# Editing a minibinder against a tail assembly chaperone

The target is a tail assembly chaperone from Alphaproteobacteria.

Target sequence: MTKEQVTQVATDEFDLTELDAADEDVMVVKRNDGTETGWKWTFAGPGHPKTIEQSNRLARERLRREKEQEQAQVNGKKWKAPDETPNEVLERNVRLVVERLLGWSPIKMNGQDHPFSPENAKALLTDRRKGTLLIQSLEFLGDDAAFTQRSENS

Starting binder: SMSPTEGLQAVQNDPEAHDLFFDFRLFELALKFGFSPGGSLSVAKELLELVDAYIAEKGDANPIVRMIRATLIDVIEELERQ

The two are predicted to dock like this:
Amino acid sequence: MTKEQVTQVATDEFDLTELDAADEDVMVVKRNDGTETGWKWTFAGPGHPKTIEQSNRLARERLRREKEQEQAQVNGKKWKAPDETPNEVLERNVRLVVERLLGWSPIKMNGQDHPFSPENAKALLTDRRKGTLLIQSLEFLGDDAAFTQRSENS
Amino acid sequence: SMSPTEGLQAVQNDPEAHDLFFDFRLFELALKFGFSPGGSLSVAKELLELVDAYIAEKGDANPIVRMIRATLIDVIEELERQ
Repeated sequence: MTKEQVTQVATDEFDLTELDAADEDVMVVKRNDGTETGWKWTFAGPGHPKTIEQSNRLARERLRREKEQEQAQVNGKKWKAPDETPNEVLERNVRLVVERLLGWSPIKMNGQDHPFSPENAKALLTDRRKGTLLIQSLEFLGDDAAFTQRSENS
Repeated sequence: SMSPTEGLQAVQNDPEAHDLFFDFRLFELALKFGFSPGGSLSVAKELLELVDAYIAEKGDANPIVRMIRATLIDVIEELERQ
């Protein structure tokens, strides 16, 4: 009938979702000196519903702010962002990480198993003595949220 | 160049400088990745005030503190141009 018969080799192994962005990304936790630990955090990847929802919310906030800035400029005014404190920045960014954090590999704290939960994650990420956890998590998610590995056909 | 957390190590025995560096680094990341820039100018100004207070009390011998101050000044100027 047509010349399209068996040109596709293993079509039952191909699923259209292979074309989607990754659903999960794994971050290997690093020490302050940059060396890797054996501790792994699993984040919602670029194609994950949690990531898309967070991304859409952040994009709407940015668009609204850009429109406020344009209106101030048209009116001959200097746009002024709402005041914020460093602690509010901390709380907001801990939220960003926890929203996308799906779990972590087994770990001990004070010799005891420290299981994953959103509450345990929030406590660790808020702990300034473990400041590298939040910093490296935001760097990891920031690279992921850009959706940019500069490929030549993107 | 310095790893993302080498500054934390360099200031770990000075709680005030440690907190300044942590808050600065968090702010810098939020700015770089567009995480909630709405309060960015007020945070940058508050951080600069805290840095200047630190320098007034302890001097500016710490290169991490000098780097934070210089960066905050540049960021504030850029944000005010917007």

All structures and binding changes here were predicted by computer, and none was measured in the lab.

## The binder's first and second helices

Step 1 made T5Q and Q9R in helix 1. T5 had hydrogen-bonded to the backbone of target N32 and touched T132, while Q9 lay against target N32 and D33. With these edits, the binder was predicted to hold the target less firmly, and both were dropped. Q5 kept only its packing on N32, and R9 hardly reached the target. The lost hydrogen bond may have contributed.

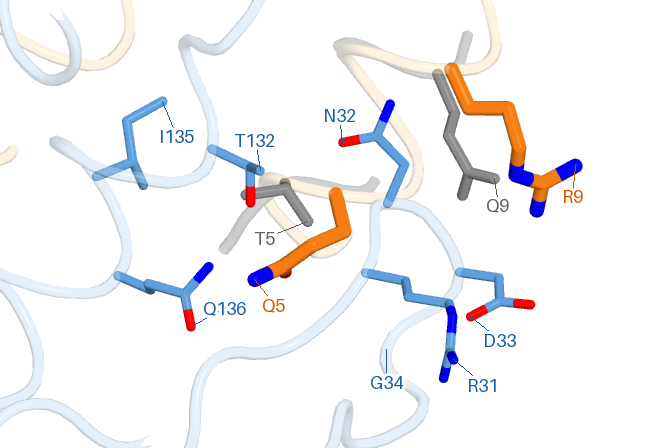
T5Q and Q9R near target N32, D33 and T132, with old side chains in gray, new ones in orange and target residues in blue. In every panel, a dashed line is a polar contact in that particular model; some don't hold up in repeat predictions, and the text doesn't count them.

Step 2 made F22A and L29P in helix 2. F22 had covered target L90, R128, G131, L134 and I135, and L29 had touched I135. The pair seemed to hurt predicted binding badly and was discarded. No reliable bound arrangement emerged. Alanine gives up a broad nonpolar surface, and proline tends to break a helix, so either could have been responsible.

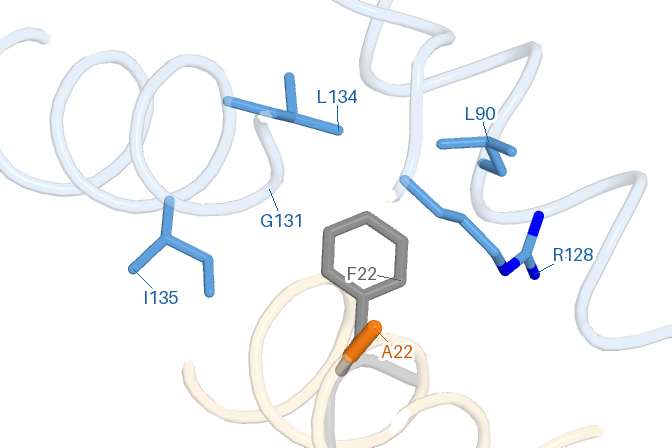
F22A, overlaid on the earlier design's pose, beside target L90, R128, G131, L134 and I135.

Step 3 made F33Y in helix 2 and P37N in the following loop. F33 had rested on target E139 and G142, and P37 had grazed target R65. The binder bearing both was predicted to outperform the working design, and replaced it. Y33 lay on G142 and N37 packed against R65, although T5 lost its hydrogen bond. The added polar groups may suit these charged surroundings.

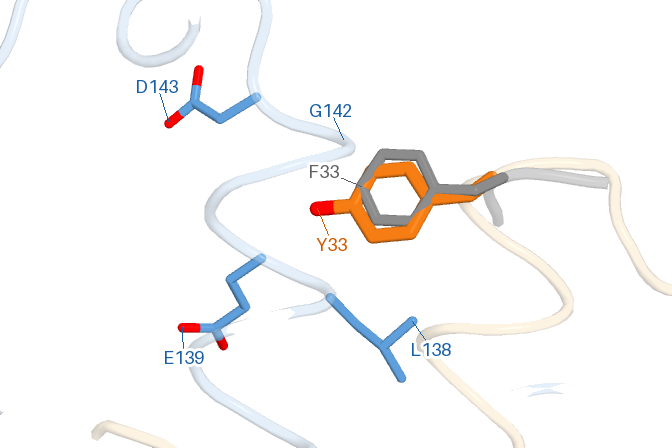
F33Y beside target L138, E139, G142 and D143.

Step 4 made E6N in helix 1 and L29H in helix 2. E6 had only brushed target N32, whereas L29 now sat against target I135, L138 and E139. The edited binder held the target less firmly in the prediction, so neither edit stayed. N6 remained marginal. H29 hydrogen-bonded to target N93 and kept L138, but left I135 and E139. A polar ring was probably a poor substitute for leucine on this largely greasy patch.

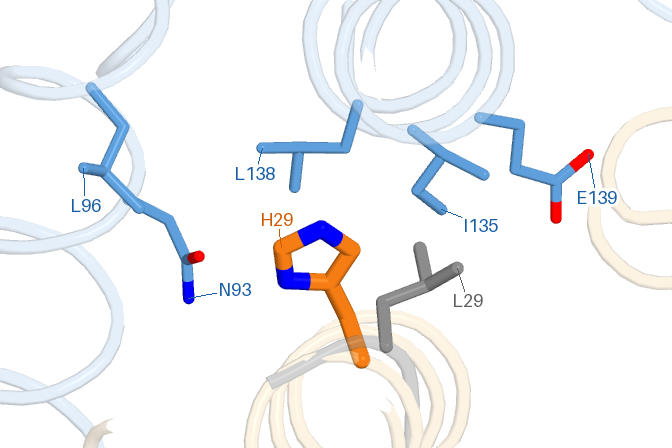
L29H among target N93, L96, I135, L138 and E139.

Step 5 tried T5Q again, alongside R25V in helix 2. T5 by now touched only target N32, while R25 packed on target I135 and formed a salt bridge with E139. The pair seemed to help predicted binding and joined the working design. Q5 still touched N32, and V25 kept I135 without the salt bridge. The contacts offer no clear explanation, but the combination evidently did not need that charge pair.

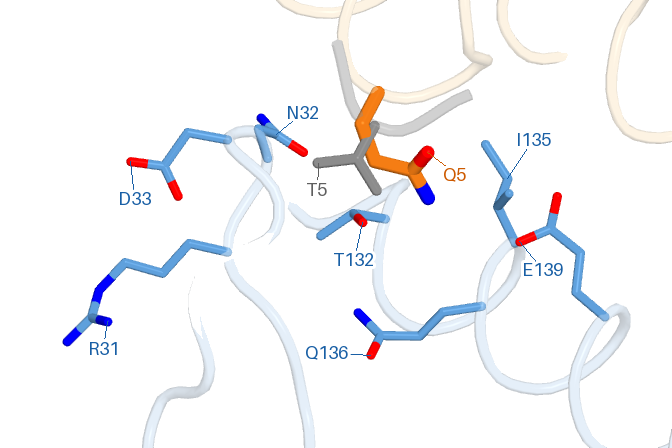
T5Q near target N32, D33 and T132.

## The binder's loop and the middle of helix 2

Step 6 made F35I and G39Y in the loop. F35 had packed on target L96 and L138, with its backbone hydrogen-bonded to target R92. G39 had skimmed target P82 and E84. This variant was predicted to underperform the working design and was set aside. I35 merely touched R92, Y39 scarcely reached target A81, and binder Y33 lost a hydrogen bond it had been making to target D143. The shorter, branched isoleucine probably could not reach the leucines as the ring had.

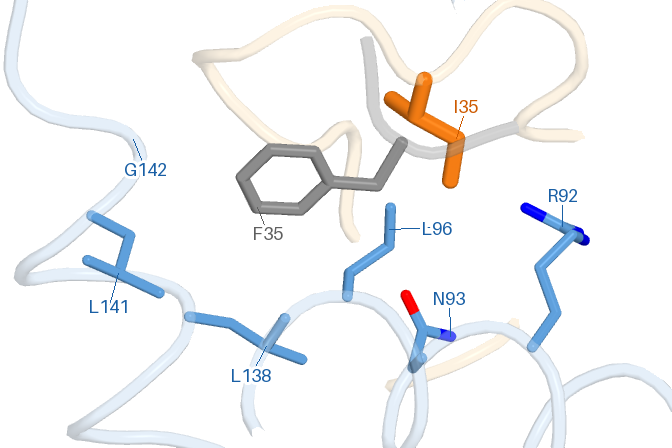
F35I near target R92, L96 and L138.

Step 7 made E6K and L26F. E6 was still barely in reach of target N32, while L26, in helix 2, nestled against target L90 and L134. With these edits, the modelled hold on the target was far weaker, and both were rejected. K6 made no lasting contact. F26 kept L134 but traded L90 for I135 and L138. The ring may have been too bulky for the leucine's site, though the charge reversal at position 6 could also have mattered.

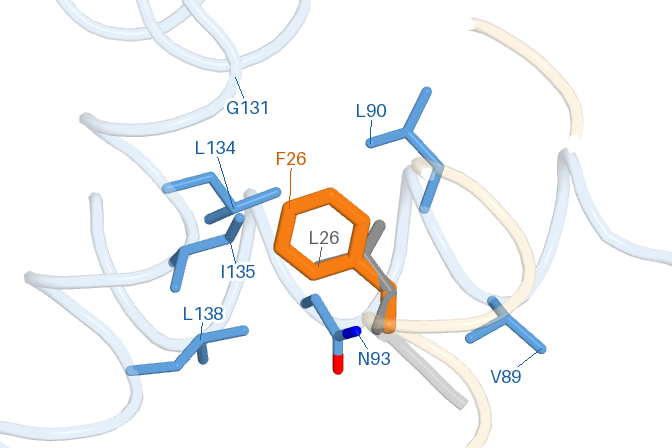
L26F among target L90, L134, I135 and L138.

Step 8 brought back Q9R, together with A30N in helix 2. Q9 had touched target N32, and A30 had only just reached target N93. These edits appeared to help in the prediction, and both were carried forward. R9 packed on target N32 and D33, while N30 hydrogen-bonded to target R92 and N93. Asparagine's amide can both donate and accept hydrogen bonds, a plausible fit for those polar neighbors.

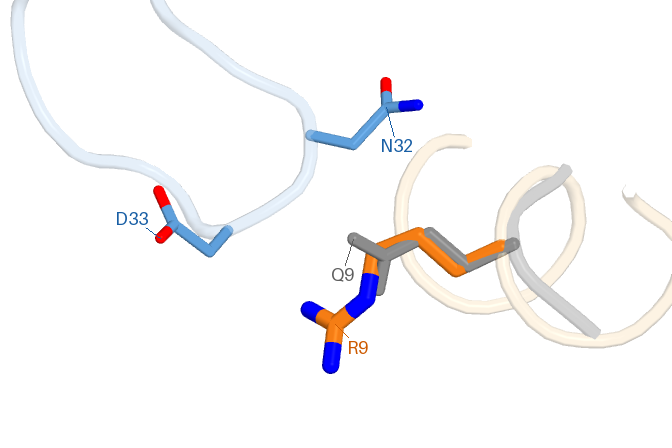
Q9R beside target N32 and D33.

Step 9 made Q5T and N30S. Q5 had rested on target N32, and N30 had linked target R92 and N93. The resulting binder was computed to underperform the working design, which stayed as it was. T5 still touched N32, while S30 kept the bond to N93 but lost R92. Serine was probably too short to serve both partners, although the change at position 5 may have shared the blame.

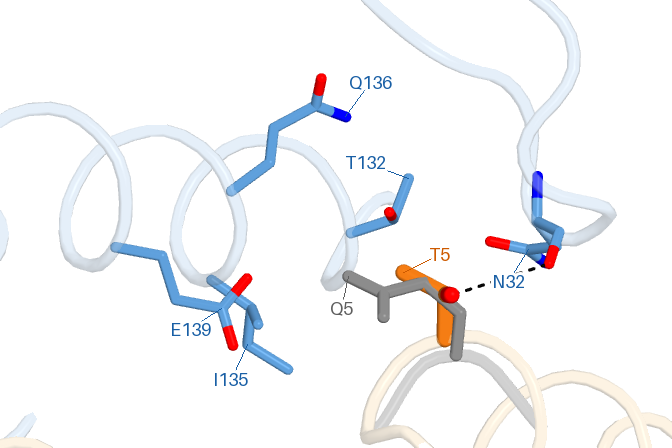
Q5T near target N32, T132 and I135.

## Aromatic side chains and the rim of the interface

Step 10 made F22V, plus V51A in helix 3. F22 still spanned target L90, R128, G131, L134 and I135, while V51 had no consistent contact. The binder was predicted to hold the target about as firmly, and the edits were not kept. V22 touched only G131, and A51 stayed clear of the target. The contacts do not explain why losing so much packing cost so little, but this tolerance points toward proline as the larger problem in step 2.

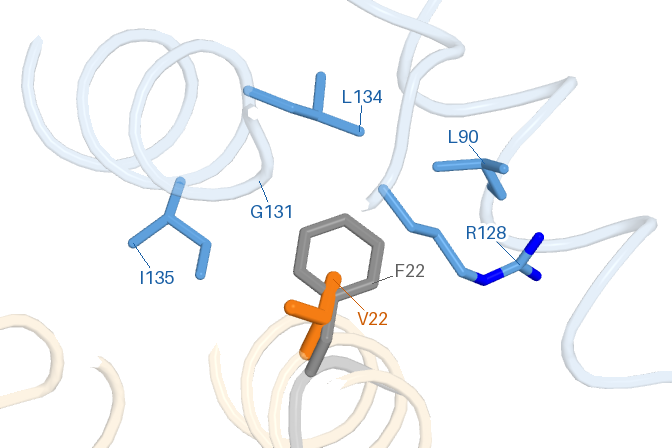
F22V beside target L90, R128, G131, L134 and I135.

Step 11 made L8Q in helix 1 and Y33R. L8 had packed on target T132. Y33 had lain along target E139, G142 and D143, hydrogen-bonding to the last. The pair seemed to hurt predicted binding and was dropped. Q8 only grazed target N32. R33 formed a salt bridge with D143 but gave up the ring's packing, and binder F35 slipped off target L96. The new charge pair apparently could not make up for the packing lost at these sites.

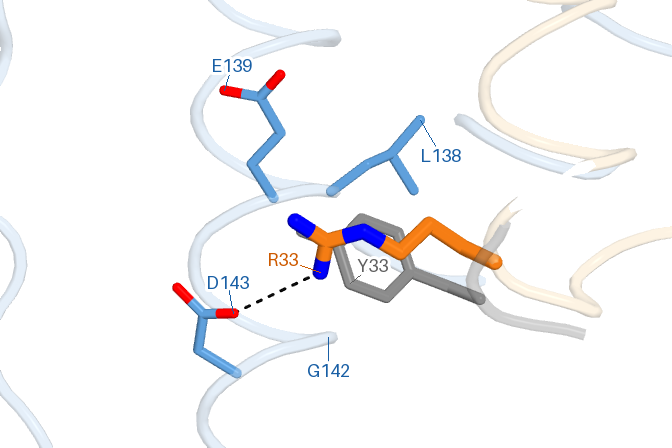
Y33R beside target E139, G142 and D143.

Step 12 made H18E in helix 2 and N37Q. H18 had brushed target R128 and R129. N37 had packed on target R92 and hydrogen-bonded to target E84 and, through the backbone, R65. The variant was predicted to perform like the working design and was not adopted. E18 formed a salt bridge with R129, while Q37 kept R92 and exchanged the earlier bonds for one to target E61. Such polar contacts may gain little because water competes for them.

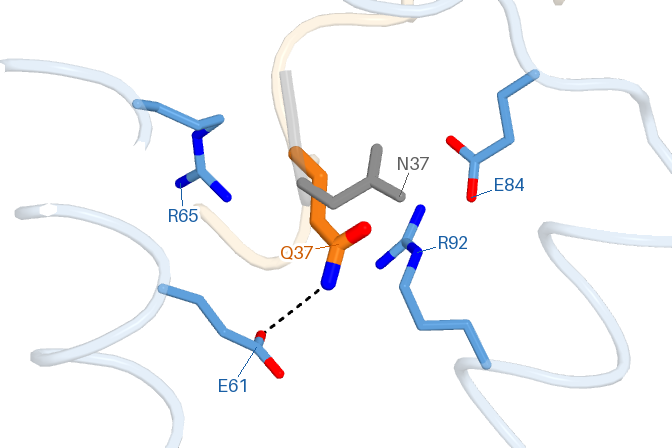
N37Q among target E61, R65, E84 and R92.

Step 13 made Q5S and N37P, replacing the glutamine on target N32 and the asparagine among target R65, E84 and R92. The modelled hold was about as firm as before, so the working design stood. S5 still touched N32. P37 lost E84 but kept the backbone bond to R65 and packed on R65 and R92. This tolerance for proline hints that Y33 mattered more in step 3, though the binder had changed since then.

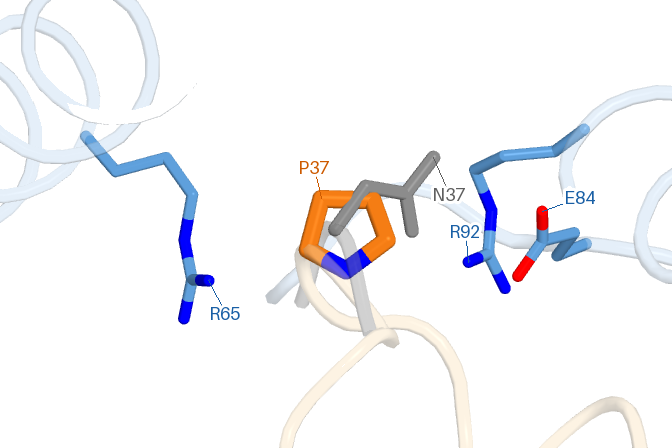
N37P beside target R65, E84 and R92.

Step 14 made R9H and F22H. R9 had touched target N32 and D33, and F22 had covered the target patch from L90 to I135. The edits seemed not to matter for predicted binding and were left behind. H9 had no stable contact, and H22 retained only target R128 and G131. Position 22 again looked forgiving, and the apparent dispensability of R9 suggests that N30 was the more useful edit in step 8.

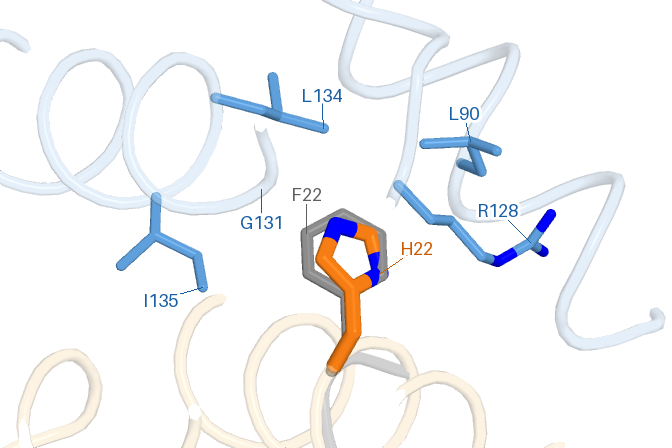
F22H beside target L90, R128, G131, L134 and I135.

## The loop and helix 3

Step 15 made F35Y in the loop and E46A in helix 3. F35 had packed on target L96, L138 and G142, its backbone bonded to R92, and E46 had lain on target T85 and P86. This binder performed like the working design in the prediction and did not replace it. Y35 kept R92 and both leucines, adding hydrogen bonds to the backbone of L138 and G142. A46 touched only P86. Retaining the ring probably preserved the packing that isoleucine had lost.

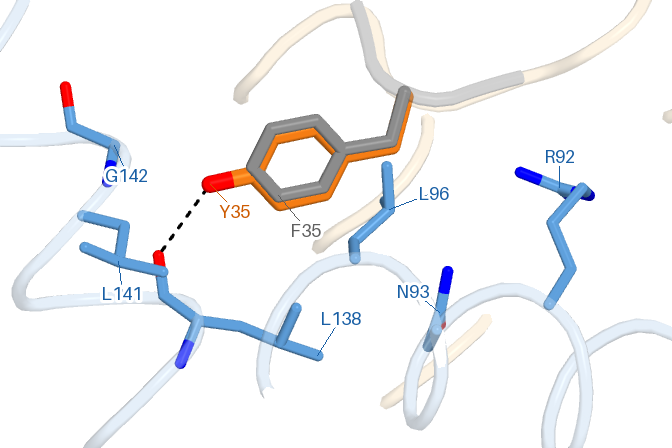
F35Y among target R92, L96, L138 and G142.

Step 16 made R9S and E46L. R9 had rested against target N32 and D33, and E46 against target T85 and P86. The binder was expected to hold the target about as firmly, and neither edit was kept. S9 hydrogen-bonded to N32, and L46 packed where the glutamate had. Neither position appeared to need its charge.

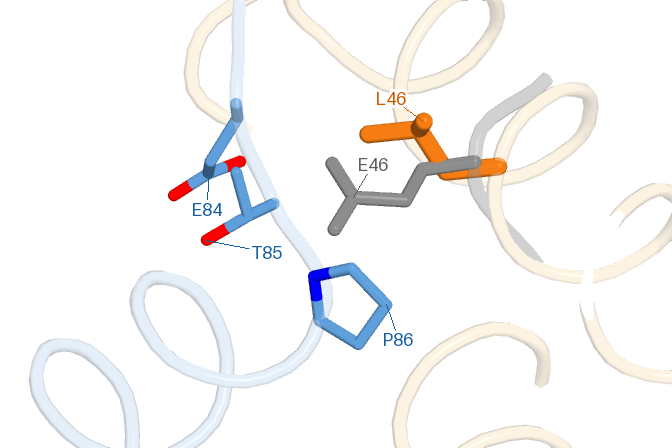
E46L beside target E84, T85 and P86.

## What this target wants

The best design came from step 8 and carried T5Q, Q9R, R25V, A30N, F33Y and P37N. It was predicted to bind far better than the starting binder, with a confidently modelled interface.

Final binder: SMSPQEGLRAVQNDPEAHDLFFDFVLFELNLKYGFSNGGSLSVAKELLELVDAYIAEKGDANPIVRMIRATLIDVIEELERQ

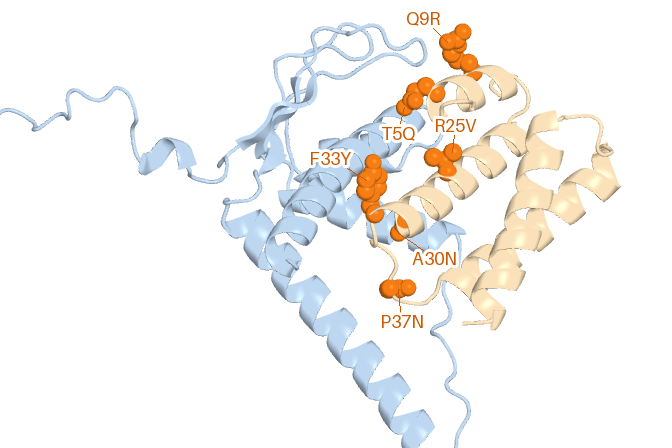
The final complex, with the target in pale blue, the binder in pale orange and side chains that differ from the start as orange spheres.

Because edits came in pairs, the lessons for individual positions are inferences. The predictions favored leucines at binder positions 26 and 29, against target L90, L134, I135 and L138, with valine sufficient at 25. Beside that nonpolar core, they favored asparagine at 30 to link target R92 and N93, tyrosine at 33 along E139, G142 and D143, and an aromatic ring at 35 against L96 and L138. The binder's D23 salt bridge to target R128 and the packing of V43 and L47 on target P86 were present in both the starting and final designs, but were never tested.

Binder positions 9, 18, 37 and 46 accepted varied side chains, and even 22 tolerated valine or histidine. The predictions argued against proline or histidine at 29, a bulky ring at 26, a shorter side chain at 30, and giving up the rings at 33 or 35. Variants that gained a hydrogen bond or salt bridge while losing packing at 29 or 33 were predicted to bind less well.